The target is a DsrE family protein from Acidithiobacillus.

Target sequence: MHWTILIKSHPDAHGNPVLQGLRVAAAACADGVEISLFLAEEAALLALHTEALSERQRVHHDLMAEIQELGVAIHVIGFEWLQEAKGQTLRPGIQIASMKTLVRQMKLSDQVITL

Starting nanobody, numbered sequentially along the chain: QVQLVESGGGLVQAGGSLRLSCAASGNLGRVSIMGWYRQTPGSQRELVATILYSGGVFAGNTNYVDSVKGRFTISGDNAKNTVYLQMSSLKPEDTAVYYCNLALLNLRRGTSTEYWGQGTQVTVSS

Computed backbone of the complex, before any changes:
Amino acid sequence: MHWTILIKSHPDAHGNPVLQGLRVAAAACADGVEISLFLAEEAALLALHTEALSERQRVHHDLMAEIQELGVAIHVIGFEWLQEAKGQTLRPGIQIASMKTLVRQMKLSDQVITL
Amino acid sequence: QVQLVESGGGLVQAGGSLRLSCAASGNLGRVSIMGWYRQTPGSQRELVATILYSGGVFAGNTNYVDSVKGRFTISGDNAKNTVYLQMSSLKPEDTAVYYCNLALLNLRRGTSTEYWGQGTQVTVSS
Repeated sequence: MHWTILIKSHPDAHGNPVLQGLRVAAAACADGVEISLFLAEEAALLALHTEALSERQRVHHDLMAEIQELGVAIHVIGFEWLQEAKGQTLRPGIQIASMKTLVRQMKLSDQVITL
Repeated sequence: QVQLVESGGGLVQAGGSLRLSCAASGNLGRVSIMGWYRQTPGSQRELVATILYSGGVFAGNTNYVDSVKGRFTISGDNAKNTVYLQMSSLKPEDTAVYYCNLALLNLRRGTSTEYWGQGTQVTVSS
């Protein structure tokens, strides 16, 4: 069973949808579901190499590290523009992916969850 | 519109220090990148240092051109919407006009709107 989880919300968005998406990924992976996790739009900020400035952001980064430890690759879409033009560095372990890669994974998935 | 006001440039001997300031008037947006570029006559502007603004604060994600790593430090003051460039161990090759830049980001569209300061001259004598 394979799920695609696409997180697009800003890390500080009301309701903490980033946390909800990361929790679903971790729980589903622990239950034997194969996960393809994608960060896009404002969630691409989670792919930046930075220190957490808030407790919420620290929880996001800790949970991302846990998910990576479980063998789940975390992908970011659209980061090349931000990296090259604006001098930003990619967090280690994050894989840059294309929209084509996302569509391929969605077509292979039993569930597609967007947050 | 956003206006950027630089200050702190001047003449300094090699090995000396200067601190540049860039005060932004207006909203820094939901996500933006502020920083410093420099330019010598006949060359294109070179990125010097940047800092991310997100969630109402200047974040710790900074970037530097290799030639200034370990000598220059960029930082921000959230209360004043101001970015600083602390320049230490200055060399004659650091002589340039330094420009403040603000890029308001639209991450959903992958676009930005840029604002530039008028520039401040830094001259490092040998």

All structures and outcomes described here are computed predictions, not measurements.

## Step 1: G110->L

Binder G110, in CDR3, only grazes target W81. The sequence containing G110->L is predicted to bind more tightly and becomes the running best. The leucine packs against target G78 and W81, and binder S112 also settles against W81, although binder R108 loses its salt bridge to target E42. Covering the tryptophan ring with a nonpolar side chain probably outweighs that loss.

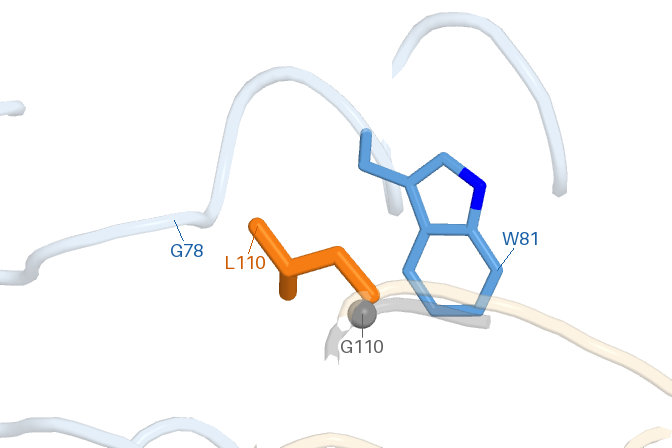
G110->L beside target G78 and W81, with the old residue gray, the new one orange and the target residues blue. Dashes in these pictures mark polar contacts in a single prediction; the discussion ignores those that don't recur across predictions.

## Step 2: R30->F and L110->P

Binder R30, in CDR1, forms a salt bridge with target E42, while L110 covers target G78 and W81. With R30->F and L110->P, the modelled interaction is undermined, and both edits are dropped. F30 rests against target H10 and E42, and P110 keeps only W81. Either the lost charge pair or the reduced packing could be responsible.

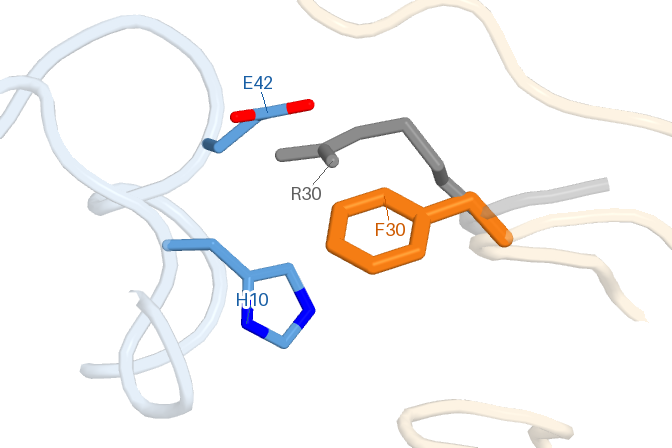
R30->F with target H10 and E42.

## Step 3: A59->M and T111->S

Binder A59, in CDR2, lies against target L53, and T111, in CDR3, skims target W81. Compared with the running best, the variant is predicted to bind tighter, so both edits are carried forward. The new residues keep the same partners. The longer methionine may bury more surface, but neither edit can be credited alone.

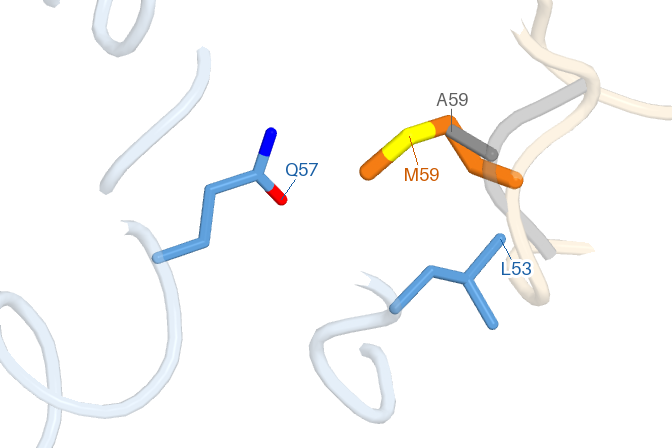
A59->M with target L53 and Q57.

## Step 4: L52->Q

Binder L52, in CDR2, makes marginal contact with target L48. For the L52->Q variant, the predicted strength of binding shrinks sharply, and leucine stays. The glutamine brushes target L45 and L48, while new hydrogen bonds form elsewhere to target Q88 and T89. A polar amide probably fits poorly beside two leucines.

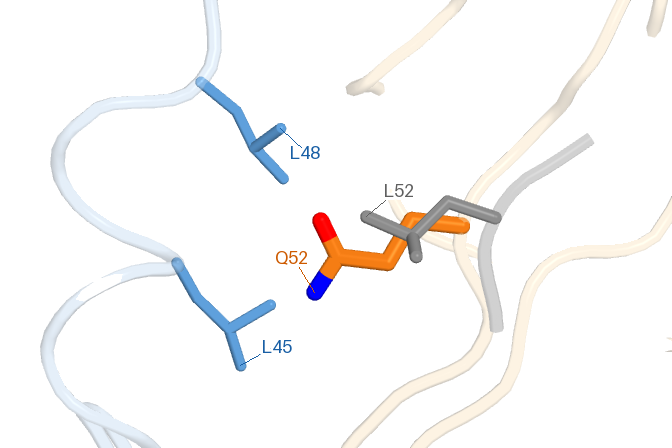
L52->Q with target L45 and L48.

## Step 5: F58->M and E114->D

Binder F58, in CDR2, grazes target L53, and E114, in CDR3, forms a salt bridge with target K86. Computed against the running best, the pair of edits is negative for binding and is discarded. M58 has no stable contact, and D114 scarcely reaches K86. Aspartate may be too short to hold the bridge, though its effect is not isolated.

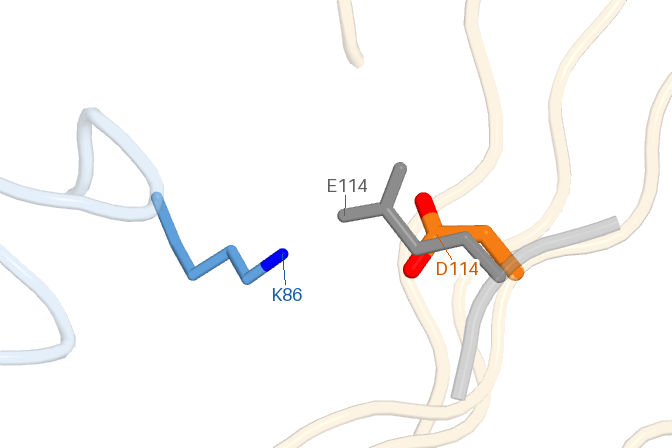
E114->D with target K86.

## Step 6: L107->R

Binder L107, in CDR3, nestles among target E41, E42, L45, W81 and L82. L107->R appears highly detrimental to predicted binding and is rejected. The variant cannot be placed reliably on the target, so its contacts are unknown. Despite the nearby glutamates, a long, charged side chain probably cannot replace leucine against the three hydrophobic residues.

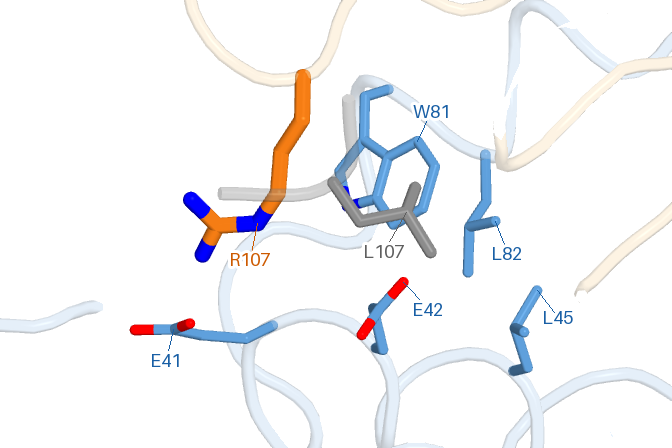
L107->R with target E41, E42, L45, W81 and L82.

## Step 7: L110->G

Binder L110 lies against target G78 and W81 and makes a backbone hydrogen bond to W81. The sequence containing L110->G is predicted to bind far more loosely, so leucine remains. Glycine hardly meets W81, binder L107 loses target L82, and binder L105 and S112 lose contacts with target K86. Together with step 1, this suggests that the leucine both covers the tryptophan and steadies the loop.

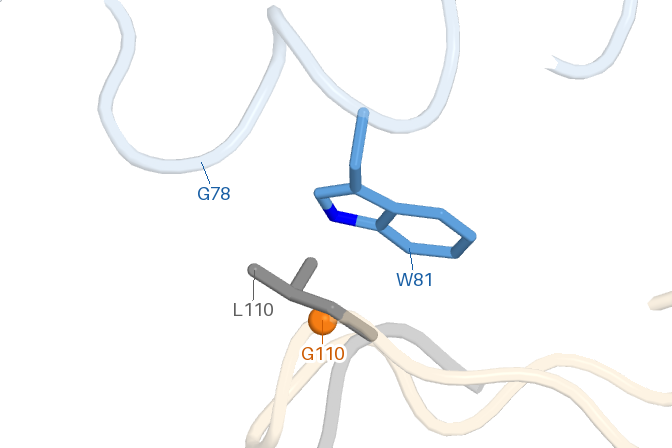
L110->G with target G78 and W81.

## Step 8: L52->A

Binder L52 still touches target L48 only lightly. Due to L52->A, the computed interaction is weakened, and the edit is dropped. Alanine skims target L48 and Q88, and although some contacts form elsewhere, binder L107 loses target W81. Both replacements at position 52 point to a preference for a sizeable nonpolar side chain.

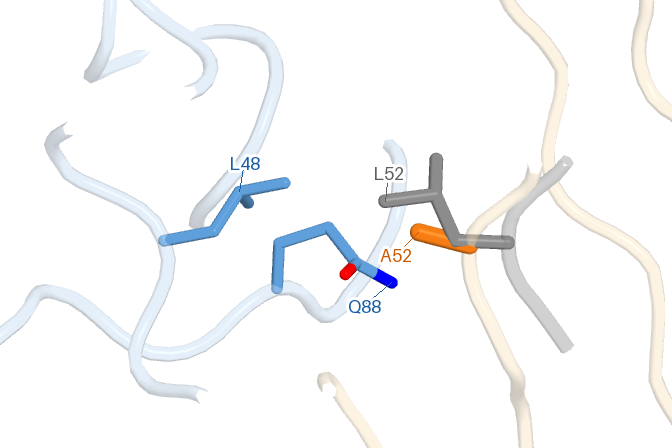
L52->A with target L48 and Q88.

## Step 9: V31->L

Binder V31, in CDR1, rests on target L45. The V31->L variant is predicted to bind more weakly than the running best, which stands. Leucine also meets L45, but nearby contacts rearrange: binder R30 moves against target H10, and binder S54 loses its hydrogen bond to that histidine. The extra bulk may disturb an already snug fit.

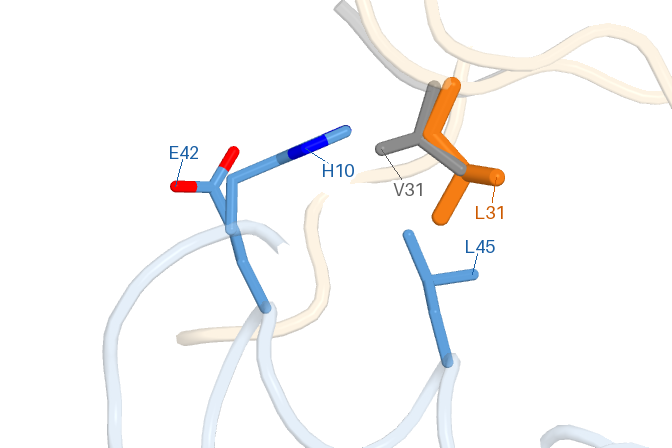
V31->L with target H10, E42 and L45.

## Step 10: F58->I

Binder F58 has only glancing contact with target L53. For the F58->I variant, the predicted strength of binding persists at about the same level, and the edit is not kept. Isoleucine sits more firmly against L53, and binder R30 adds contacts with target H10 and E42. Additional contacts evidently need not improve a prediction.

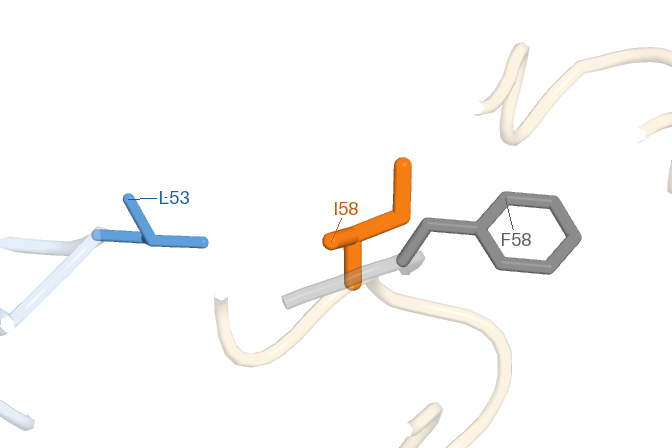
F58->I with target L53.

## Step 11: V57->E

Binder V57, in CDR2, has no lasting contact with the target. The computed outcome of V57->E is strongly positive for binding, and the variant becomes the running best. The glutamate forms a salt bridge with target R56. Elsewhere, binder L52 closes against target L48, and binder T50 gains a hydrogen bond to target Q88. The likely cause is that an idle position now supplies a complementary charge.

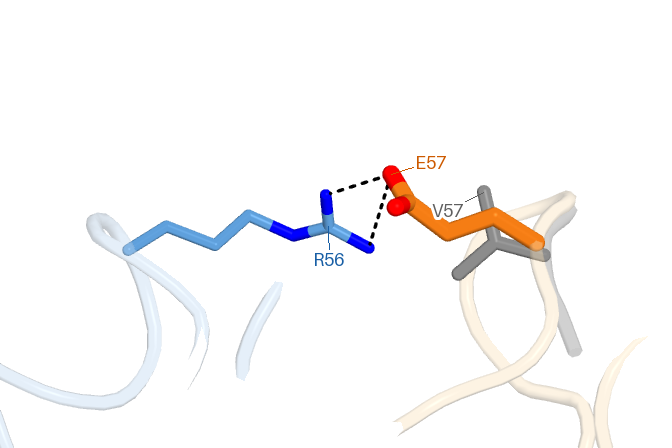
V57->E with target R56.

## Step 12: L105->N and S111->T

In CDR3, binder L105 leans on target W81, which S111 only grazes. Together, L105->N and S111->T appear very detrimental to predicted binding, and neither is kept. Both residues still meet W81, but the binder shifts, losing contacts with target H10 and Q88 while gaining others with L45 and K86. A polar asparagine against the ring is a plausible cause, though the edits are not tested separately.

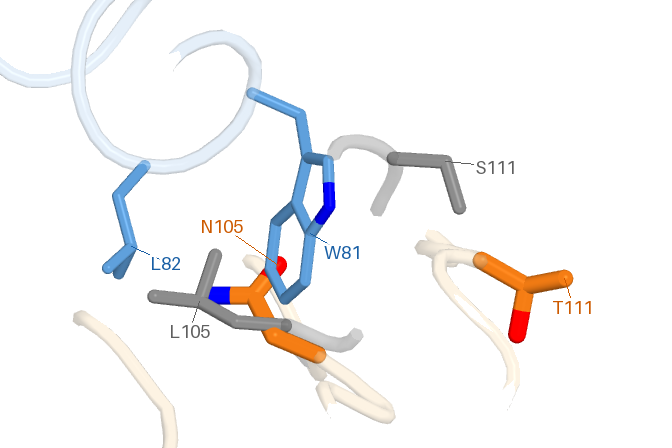
L105->N and S111->T with target W81 and L82, the old binder overlaid on the new pose.

## Step 13: R30->Y and S111->K

Binder R30 touches target H10 and forms a salt bridge with E42, while S111 skims target W81. The sequence containing both edits is predicted to bind with about unchanged tightness, so the running best stands. Y30 packs against H10 and hydrogen-bonds to it, K111 stays peripheral, and binder G60 gains a backbone hydrogen bond with target A52. These bonds may offset the lost bridge.

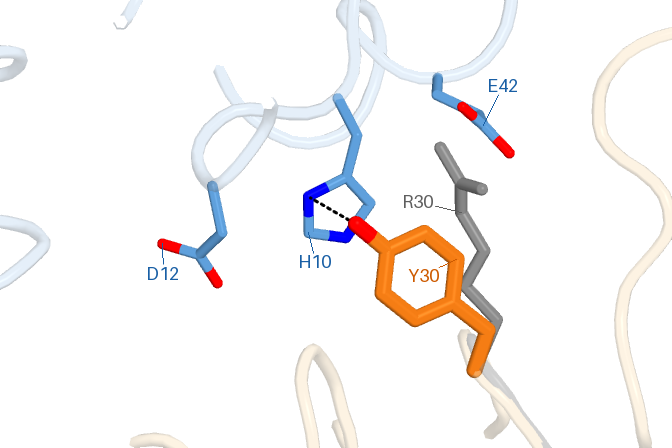
R30->Y with target H10, D12 and E42.

## Step 14: R108->A and T113->Y

In CDR3, binder R108 lies against target E41, and T113 has no regular partner. With R108->A and T113->Y, the modelled interaction is essentially undisturbed, and neither edit is adopted. Alanine still meets E41, and the tyrosine finds no steady contact. Either both edits matter little or their effects cancel.

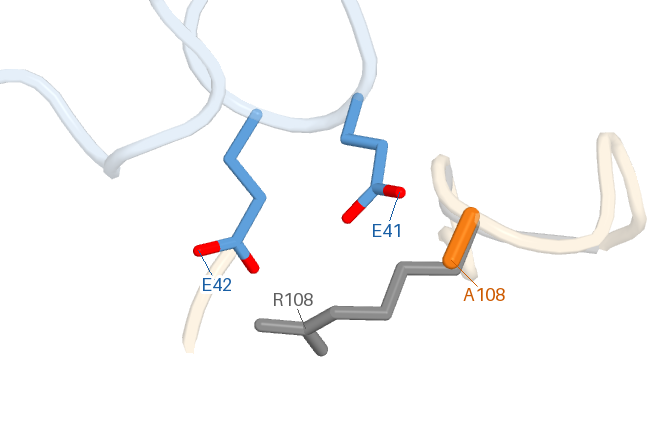
R108->A with target E41 and E42.

## Step 15: R108->A

Binder R108, resting against target E41, is now edited alone. The variant and the running best are predicted to bind about the same, and arginine stays. Alanine again keeps the E41 contact. The arginine's charge therefore seems dispensable, and cancellation in step 14 is unlikely.

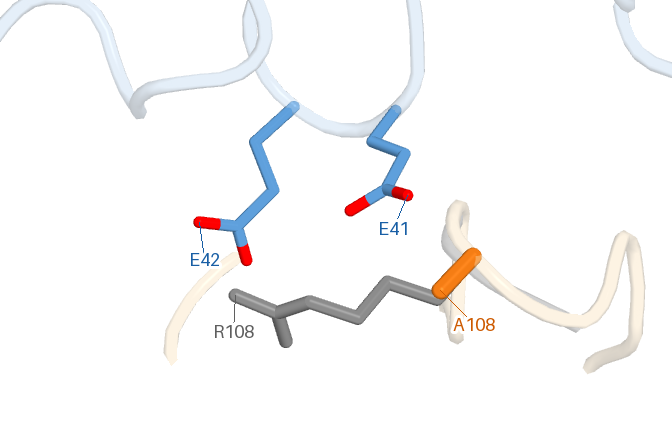
R108->A alone, with target E41 and E42.

## Step 16: M59->W and R108->H

Binder M59 now rests on target Q57, and R108 on target E41. For the doubly edited variant, the predicted strength of binding shrinks, and both edits are dropped. W59 spreads over target H10, P11 and Q57, and H108 adds a hydrogen bond to E41. These contacts do not explain the decline, and neither edit can be singled out.

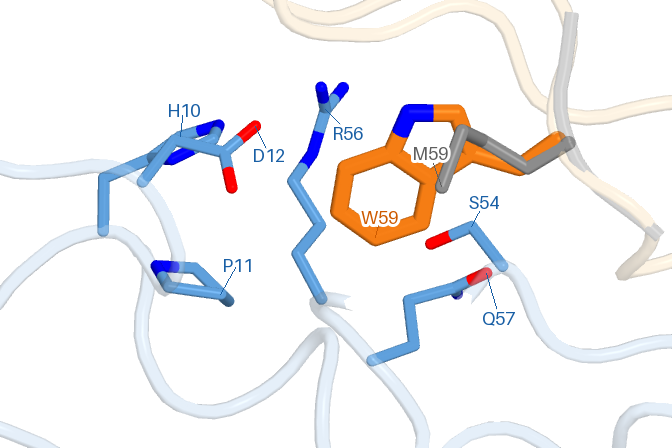
M59->W with target residues including H10, P11 and Q57.

## The resulting design

The overall best design carries V57->E, A59->M, G110->L and T111->S, and is predicted to bind far better than the start.

Final sequence: QVQLVESGGGLVQAGGSLRLSCAASGNLGRVSIMGWYRQTPGSQRELVATILYSGGEFMGNTNYVDSVKGRFTISGDNAKNTVYLQMSSLKPEDTAVYYCNLALLNLRRLSSTEYWGQGTQVTVSS

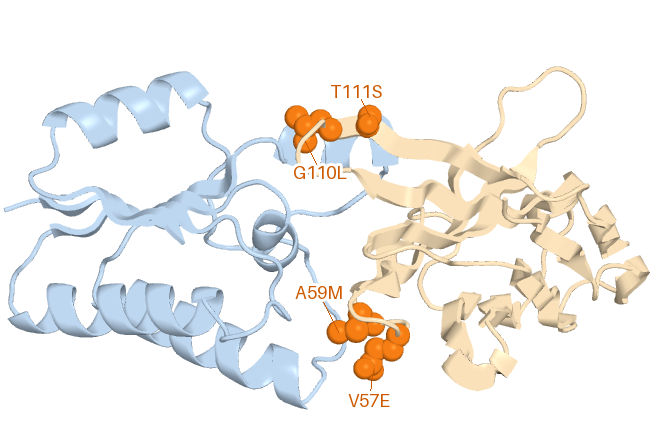
The whole final complex, with the target pale blue, the binder pale orange and side chains that differ from the start as orange spheres.

The predictions favor a nonpolar CDR3 surface around target W81, built from binder L105, L107 and L110, with compact V31 and larger L52 meeting target L45 and L48. Around this core, they favor glutamate at binder position 57 for target R56, and probably at 114 for target K86. Binder T50, S54, G60, N61, N63 and S112 add modelled hydrogen bonds, though none is tested by an edit. Binder positions 58 and 108 are more tolerant, accepting isoleucine and alanine respectively.

The binder edits to avoid are arginine at 107, glycine at 110, a small or polar residue at 52 and extra bulk at 31. Paired edits also caution, less conclusively, against a polar residue at 105 and a shorter acid at 114.